# Replacements in a nanobody against bacterial enoyl-(acyl carrier protein) reductase

The starting design was a nanobody that used all three complementarity-determining regions (CDRs) to sit against a helix and a strand of bacterial enoyl-(acyl carrier protein) reductase. All structures and binding outcomes described here were computed rather than measured.

Target sequence: MVGLTLPAARDLAQYGIRVLTIASGIVETPMLATVSEEFRAGLAAGIPFPQRLGRPDEYADLALSLIDLDYLNGETIRLDGALRMAPR

Starting design: EVQLVESGGGLVQPGGSLRLSCAASGRISYPNPMAWYRQAPGKGRELVAGIKGSGTTNYADSVKGRFTISRDNAKNTLYLQMNSLRPEDTAVYYCAAQRVINTPSGVLIIDPYDYWGQGTLVTVSS

Predicted complex (target, then binder):
């Protein structure tokens, strides 16, 4: 999906349509509310900064900014606290 | 589907004031950018004022200082306060809204001003 953002944005530009992707890290969701605090703490520890899970309102704030900023197009923005995937 | 219904148009004398309203209904995921456009007889449709989700506004030079766009997100209603009206403000005024699709995979598809109302007539005449 991420690899298709720029081509889609270029194809749809003639209609004034913008295409963006938010690549989120680990966001607090209702699903995560059902798991142990130990498991959640482990996930948070893996995030370099701010060493916590992302909040849904942070995702929403970014989305609102992307909607308002017309010059942003065809991009993927990572919102993940600099979370690195394990090597392998 | 979003529906936009304008109201508040009418006949007013030069120097007068009118307040237009646009009630939006249907599915809205975010505070979509909205705008007022107008079309005078024999002319193309032109932007009058816009308001972004952030609350940031913009105005056509011809109406700056006289018109004020605002929005009540709780009522899902867009307003245009028109003061110091002039004969050249005579037009059909349209409410418009951006279409935004946000997929579960995080893709945002943003379509400028895809929703339009049917218009409300403003006539400024002696």
């Amino acid at each position: 999906m991420v690899g298709l953002t720029l081509p889609a944005a270029r194809d749809l530009a003639q209609y004034g349509i913008r295409v963006l992707t938010i690549a989120s890290g680990i966001v607090e969701t209702p699903m995560l509310a059902t798991v142990s605090e130990e498991f959640r703490a482990g996930l948070a520890a893996g995030i370099p900064f701010p060493q916590r899970l992302g909040r849904p309102d942070e995702y929403a704030d970014l989305a609102l900014s992307l909607i308002d900023l017309d010059y942003l197009n065809g991009e993927t923005i990572r919102l993940d606290g600099a979370l690195r995937m394990a090597p392998r | 589907e979003v529906q936009l219904v304008e109201s508040g148009g009418g006949l007013v004398q030069p120097g007068g004031s009118l307040r237009l309203s646009c009630a939006a209904s249907g599915r809205i995921s975010y505070p979509n950018p909205m705008a007022w456009y107008r079309q005078a007889p024999g002319k193309g449709r032109e932007l009058v004022a816009g308001i972004k989700g952030s609350g940031t506004t913009n105005y056509a030079d011809s109406v700056k200082g006289r018109f004020t766009i605002s929005r009540d997100n709780a009522k899902n209603t867009l307003y245009l306060q028109m003061n110091s009206l002039r004969p050249e403000d005579t037009a059909v005024y349209y409410c418009a809204a951006q279409r935004v699709i946000n997929t579960p995979s995080g893709v945002l598809i943003i379509d400028p001003y895809d929703y339009w109302g049917q218009g409300t007539l403003v006539t400024v005449s002696s």

Residues are numbered sequentially along each chain, without an antibody numbering scheme. In CDR3, binder Gly106, Leu108 and Ile110 formed backbone hydrogen bonds with Ile22, Leu20 and Arg18 of the target strand, respectively. Binder Tyr30, Pro31, Pro33 and Val100 covered a hydrophobic patch on the target helix around Leu64 and Ile67. In CDR2, Lys52, Gly53 and Ser54 hydrogen-bonded to target Asp68. Each mutant was made from the best design so far, initially this one.

## Mutant 1: Gly106Ile and Val107Tyr

Gly106Ile with Val107Tyr was predicted to impair binding severely. Binder Gly106 had paired with target Ile22, while Val107 rested on target Met1. The mutant could not be placed reliably, perhaps because the larger side chains crowded the end of the paired strand.

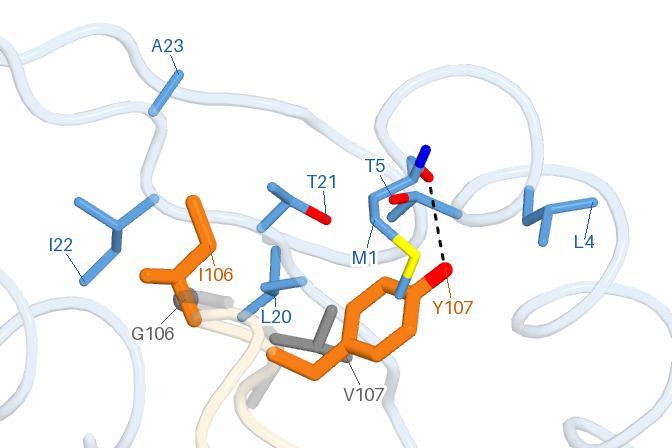
Gly106Ile and Val107Tyr near target Met1, Thr21 and Ile22, with old side chains gray, new ones orange and target residues blue. In every panel, a dashed line is a polar contact in that particular model; some don't hold up in repeat predictions, and the text doesn't count them.

## Mutant 2: Lys52His, Gly106Thr and Val107Trp

With Lys52His, Gly106Thr and Val107Trp, the modelled interface deteriorated sharply. The original residues had contacted target Asp68, Ile22 and Met1, but no dependable pose emerged for their successors. A beta-branched residue at 106 again stood beside an aromatic one at 107, suggesting similar crowding.

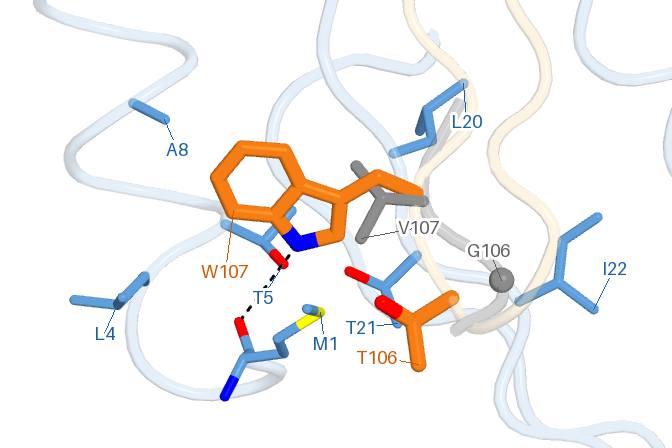
Gly106Thr and Val107Trp with target Met1, Leu4 and Ile22.

## Mutant 3: Ser105Asp and Leu108Asp

Ser105Asp and Leu108Asp were predicted to weaken binding greatly, and the pose became uncertain. Binder Ser105 had only grazed the target, whereas Leu108 had lain against target Ala63 and Leu66. Burying a carboxylate there would strip away its water without offering a countercharge, a likely source of the loss.

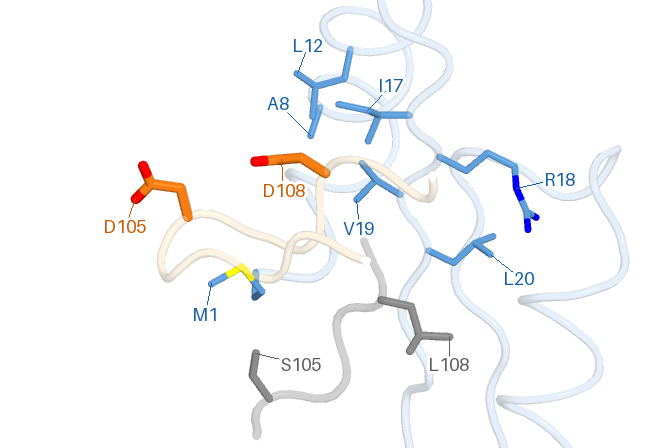
Ser105Asp and Leu108Asp laid onto the earlier pose, with target Met1, Val19 and Leu20.

## Mutant 4: Lys52His and Ser54Lys

Lys52His with Ser54Lys left predicted binding about the same. Binder His52 still touched target Asp68 but lost the hydrogen bond to its backbone. Lys54 exchanged serine's side-chain bond to Asp68 for a salt bridge with target Asp61, a hydrogen bond to Ser65 and packing along the helix. Gains and losses may have cancelled, and neither replacement was kept.

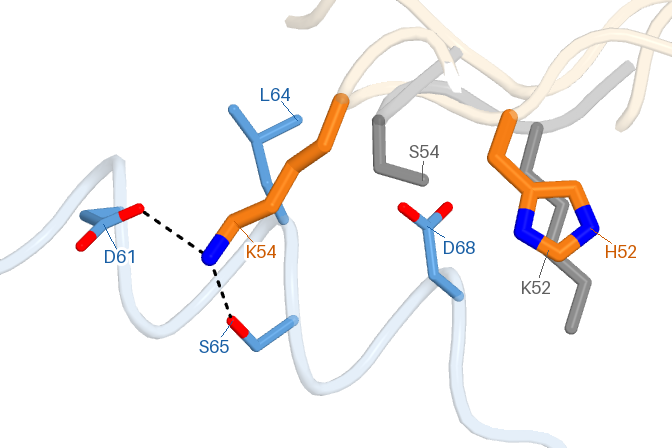
Lys52His and Ser54Lys beside target Asp61, Ser65 and Asp68.

## Mutant 5: Tyr30Trp, Lys52Glu and Ile110Trp

Tyr30Trp, Lys52Glu and Ile110Trp were predicted to impair binding greatly. Binder Tyr30 and Ile110 had both contacted target Ile67, and Lys52 had engaged target Asp68. With no reliable pose, the cause remained open: the tryptophans may have been too large, or glutamate may have repelled Asp68.

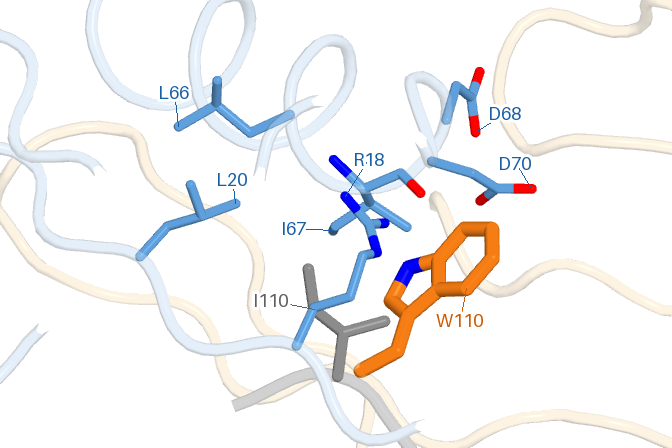
Ile110Trp laid onto the earlier pose, with target Arg18, Leu20 and Ile67.

## Mutant 6: Gly53Arg, Ile109Glu and Ile110Trp

The modelled interface deteriorated severely with Gly53Arg, Ile109Glu and Ile110Trp, leaving no convincing placement. Binder Gly53 had bonded to target Asp68, while Ile109 was peripheral. The recurrence of Ile110Trp suggested, without proving, that the space between target Arg18 and Ile67 could not hold an indole ring.

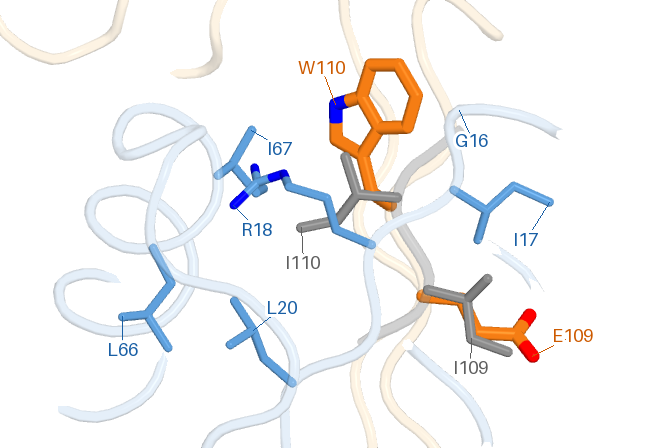
Ile109Glu and Ile110Trp near target Ile17, Arg18 and Ile67.

## Mutant 7: Val100Ile and Val107Thr

Val100Ile and Val107Thr made little difference to predicted binding, so the starting design remained the best so far. Binder Ile100 touched target Ile67 as valine had, and Thr107 traded packing against target Met1 for a hydrogen bond to Thr21. Both replacements roughly preserved side-chain shape, which probably explained their tolerance.

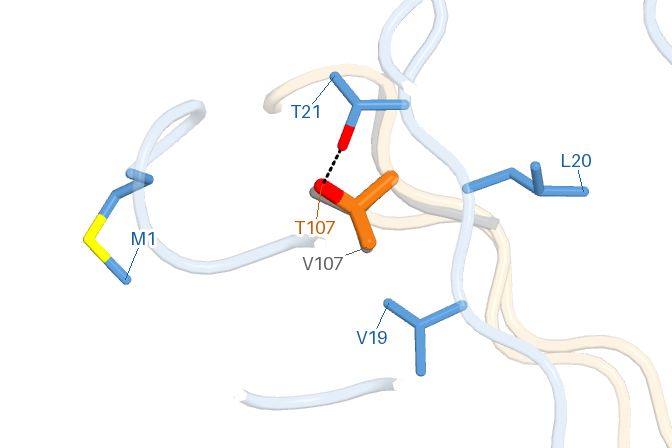
Val107Thr with target Met1 and Thr21.

## Mutant 8: Pro31Leu and Ser54Phe

Pro31Leu with Ser54Phe was predicted to strengthen binding. Binder Leu31 reached target Ile67 as well as Leu64, which proline had already touched. Phe54 gave up the hydroxyl's bond to target Asp68 but kept the backbone bond and lay against Leu64, Ser65 and Asp68. Fuller coverage of the helix plausibly helped, although neither replacement was tested alone. Both were carried forward.

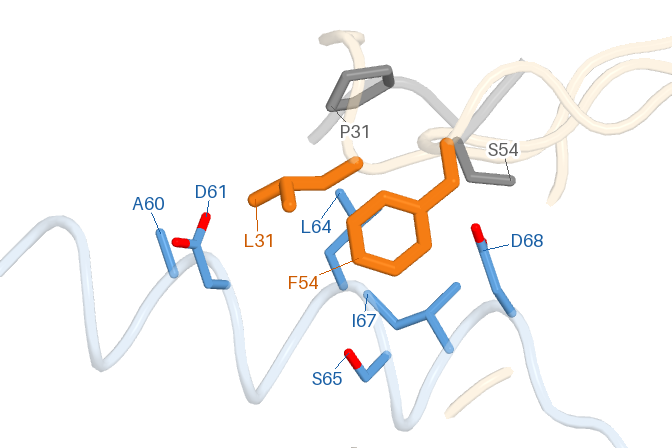
Pro31Leu and Ser54Phe beside target Leu64, Ser65, Ile67 and Asp68.

## Mutant 9: Gly53Asp, Asn102Trp and Leu108Ile

Gly53Asp, Asn102Trp and Leu108Ile were predicted to weaken binding. Binder Asp53 lost glycine's backbone bond to target Asp68, and Trp102 exchanged a hydrogen bond to target Tyr59 for packing against Ala63 and Ile67. Binder Ile108 stayed paired with the strand, but its packing moved from target Leu20, Leu66 and Ile67 to Ile22. Contacts also shifted in CDR1 and CDR2, so charge repulsion or the bulky tryptophan may have displaced the binder.

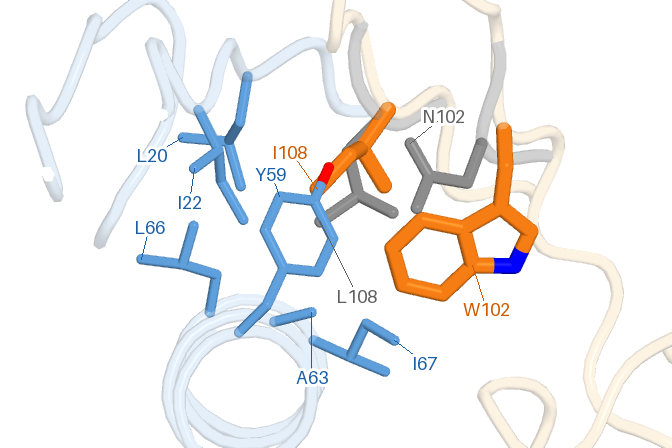
Asn102Trp and Leu108Ile with target Ile22, Tyr59, Ala63 and Ile67.

## Mutant 10: Asn102Leu, Ser105Gly and Asp114His

Predicted binding was essentially unchanged by Asn102Leu, Ser105Gly and Asp114His, and they were not retained. Binder Leu102 replaced a hydrogen bond to target Tyr59 with nonpolar contact, apparently an even trade. Position 105 stayed at the fringe, and 114 made no lasting contact.

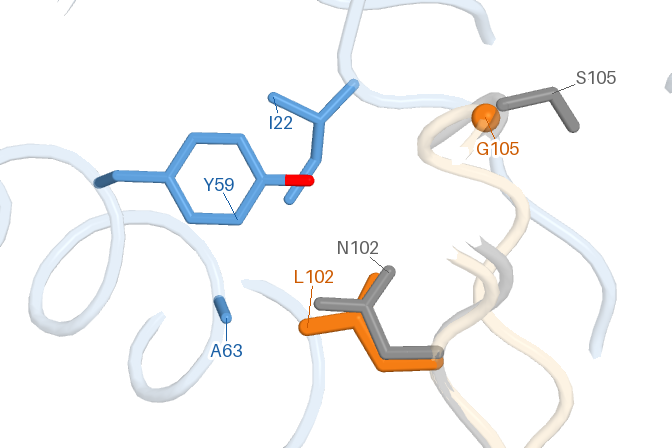
Asn102Leu and Ser105Gly near target Ile22 and Tyr59.

## Mutant 11: Pro33Ile and Ser105His

Pro33Ile with Ser105His was predicted to impair binding. Binder Ile33 kept proline's contact with target Ile67, and His105 reached target Met1, but binder Leu108 lost its packing against target Leu20. These small shifts did not clearly explain the result; proline's rigidity may have helped to shape CDR1.

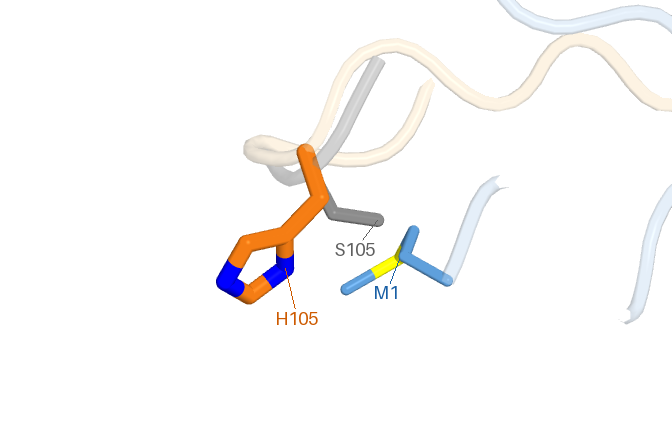
Ser105His beside target Met1.

## Mutant 12: Gly53Leu and Ile110Val

Gly53Leu and Ile110Val had no clear effect on predicted binding and were set aside. Binder Leu53 preserved the backbone bond to target Asp68 and added packing along the helix. Val110 retained isoleucine's contacts with target Arg18 and Ile67, suggesting that a slightly smaller branched side chain sufficed.

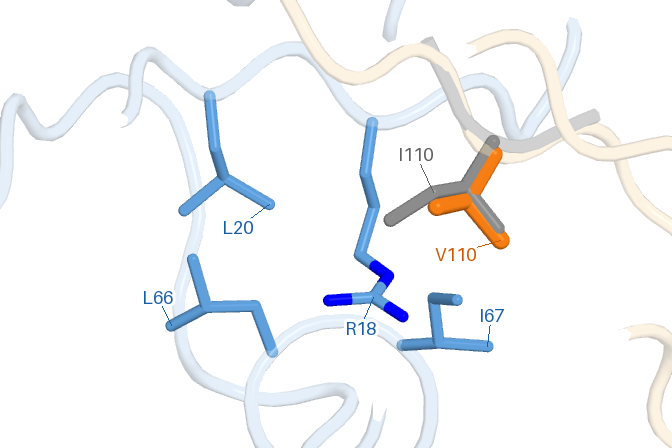
Ile110Val with target Arg18 and Ile67.

## Mutant 13: Ser29Thr, Thr56Arg and Asn102Leu

With Ser29Thr, Thr56Arg and Asn102Leu, the modelled interface improved. Binder Arg56 formed a salt bridge with target Asp68, where threonine had made no stable contact. Leu102 again rested on target Tyr59, and position 29 stayed off the interface. Because Asn102Leu had appeared in a neutral mutant, the salt bridge was the likeliest contributor, though it was not isolated. This became the best design so far.

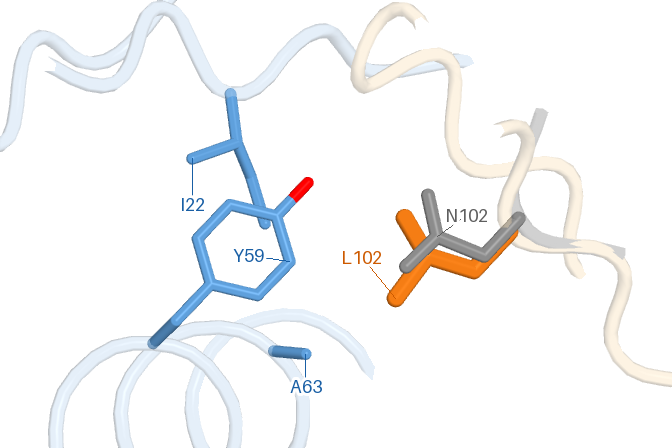
Asn102Leu near target Ile22, Tyr59 and Ala63.

## Mutant 14: Lys52Tyr and Leu108Trp

Lys52Tyr and Leu108Trp were predicted to weaken binding sharply. Binder Tyr52 lost both lysine's hydrogen bond to target Asp68 and the salt bridge it had by then formed with target Asp70. Trp108 kept the backbone pairing but shifted its packing from target Leu20 and Leu66 toward Ile22, Tyr59 and Ala63. The lost charge, a poorly fitting ring or both could have been responsible.

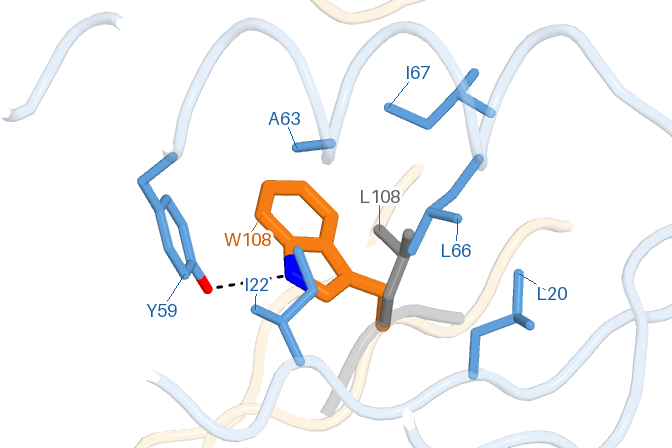
Leu108Trp among target Leu20, Ile22, Tyr59 and Leu66.

## Mutant 15: Thr103Val and Ile109Trp

Thr103Val with Ile109Trp left predicted binding much as it was, and neither was kept. Binder Val103 lost a glancing contact with target Tyr59. Trp109 reached target Leu12 and Val19, whereas isoleucine had only brushed Ile17 and Arg18. This position seemed to have room for bulk, without evident benefit.

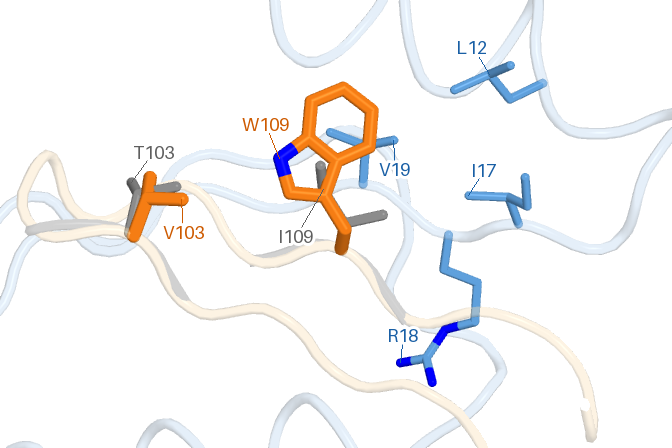
Thr103Val and Ile109Trp with target Leu12, Ile17 and Val19.

## Mutant 16: Pro33Leu and Gly106Leu

The modelled interface deteriorated with Pro33Leu and Gly106Leu. Binder Leu33 still touched target Ile67, and Leu106 added packing to its backbone bond with target Ile22, although binder Lys52 lost its hydrogen bond to target Asp68. The local contacts explained little, so the distinctive backbone preferences of proline and glycine may have mattered more.

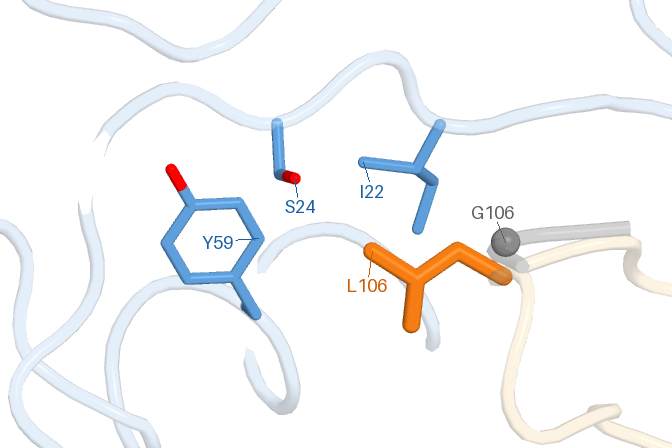
Gly106Leu near target Ile22, Ser24 and Tyr59.

## Mutant 17: Gly53Leu, Arg56Tyr and Ile110Glu

Gly53Leu, Arg56Tyr and Ile110Glu were predicted to impair binding severely, and no trustworthy pose remained. Gly53Leu had been tolerated earlier, which pointed toward the other two. Tyrosine could not reproduce the salt bridge to target Asp68, and glutamate put a charge where isoleucine had covered target Ile67.

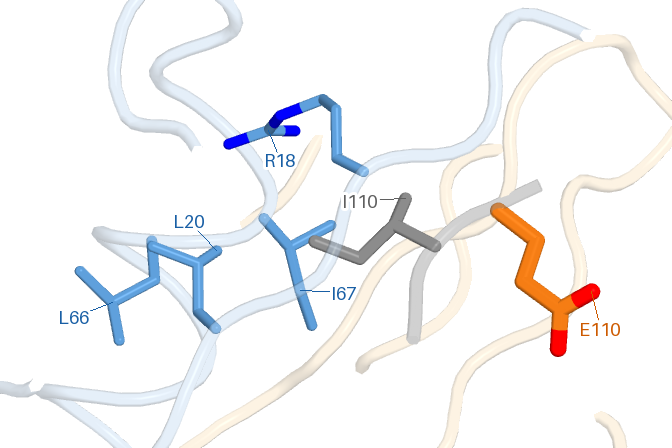
Ile110Glu laid onto the earlier pose, with target Arg18, Leu66 and Ile67.

## Mutant 18: Pro33Val and Gly106His

Pro33Val with Gly106His was predicted to weaken binding. Binder His106 kept the backbone bond to target Ile22 and added a hydrogen bond to Tyr59. However, binder Val33 only skimmed target Ile67, and neighbouring Tyr30 and Leu31 lost contact with target Leu64 and Ile67, respectively. A looser CDR1 may have outweighed the new bond.

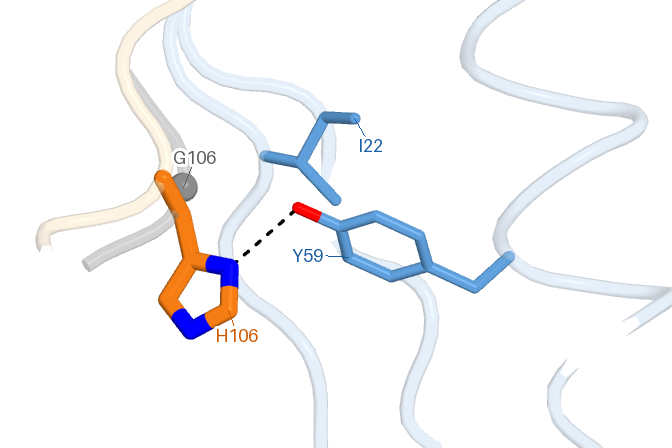
Gly106His beside target Ile22 and Tyr59.

## Mutant 19: Phe54Ser and Leu108Ile

Phe54Ser and Leu108Ile were predicted to improve binding, and both were kept. Restored binder Ser54 gave up phenylalanine's packing on the helix and bonded to target Asp68 through both backbone and side chain. Ile108 retained leucine's contacts with target Leu20, Leu66 and Ile67 while adding Ile22 and Ala63. Either change could have supplied the gain. Isoleucine had packed less extensively in mutant 9, suggesting that its fit depended on the surrounding residues.

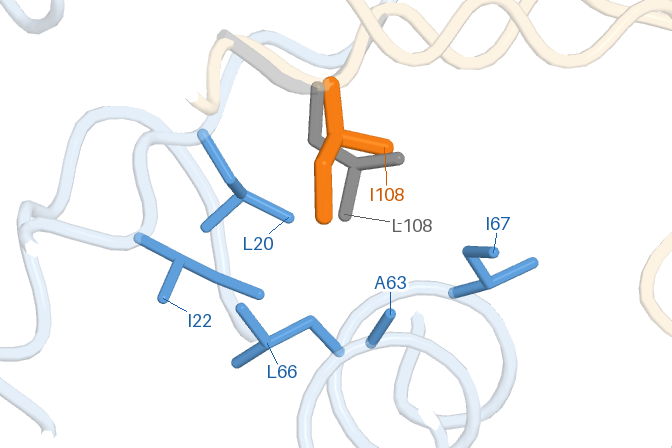
Leu108Ile among target Leu20, Ile22, Ala63, Leu66 and Ile67.

## The design carrying Ser29Thr, Pro31Leu, Thr56Arg, Asn102Leu and Leu108Ile

Mutant 19 was the best design overall, with a confidently modelled interface and far better predicted binding than the start.

Final design: EVQLVESGGGLVQPGGSLRLSCAASGRITYLNPMAWYRQAPGKGRELVAGIKGSGRTNYADSVKGRFTISRDNAKNTLYLQMNSLRPEDTAVYYCAAQRVILTPSGVIIIDPYDYWGQGTLVTVSS

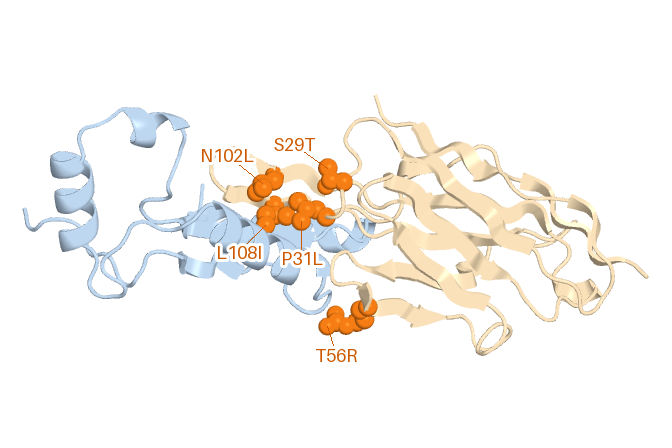
The whole final complex, with the target pale blue, the binder pale orange and side chains that differ from the start as orange spheres.

The predictions favored a binder whose CDR3 backbone paired with the target strand at Arg18, Leu20 and Ile22. This pairing went best with glycine at binder position 106 and medium-sized aliphatic side chains at 108 and 110. Binder Tyr30, Leu31, Pro33 and Val100 supplied hydrophobic cover for target Leu64 and Ile67. At the acidic edge, the models favored hydrogen bonds from binder Gly53 and Ser54 to target Asp68, with Lys52 meeting target Asp70. Binder Arg56 may also have helped, although its salt bridge was not among the final model's main contacts.

The predictions disfavored mutants with acidic residues or tryptophan at 108 or 110, acidic residues at 52 or 53, aromatic residues at 107, or any tested replacement of Pro33 or Gly106. Each of these changes came with others, so the individual cautions remain inferences.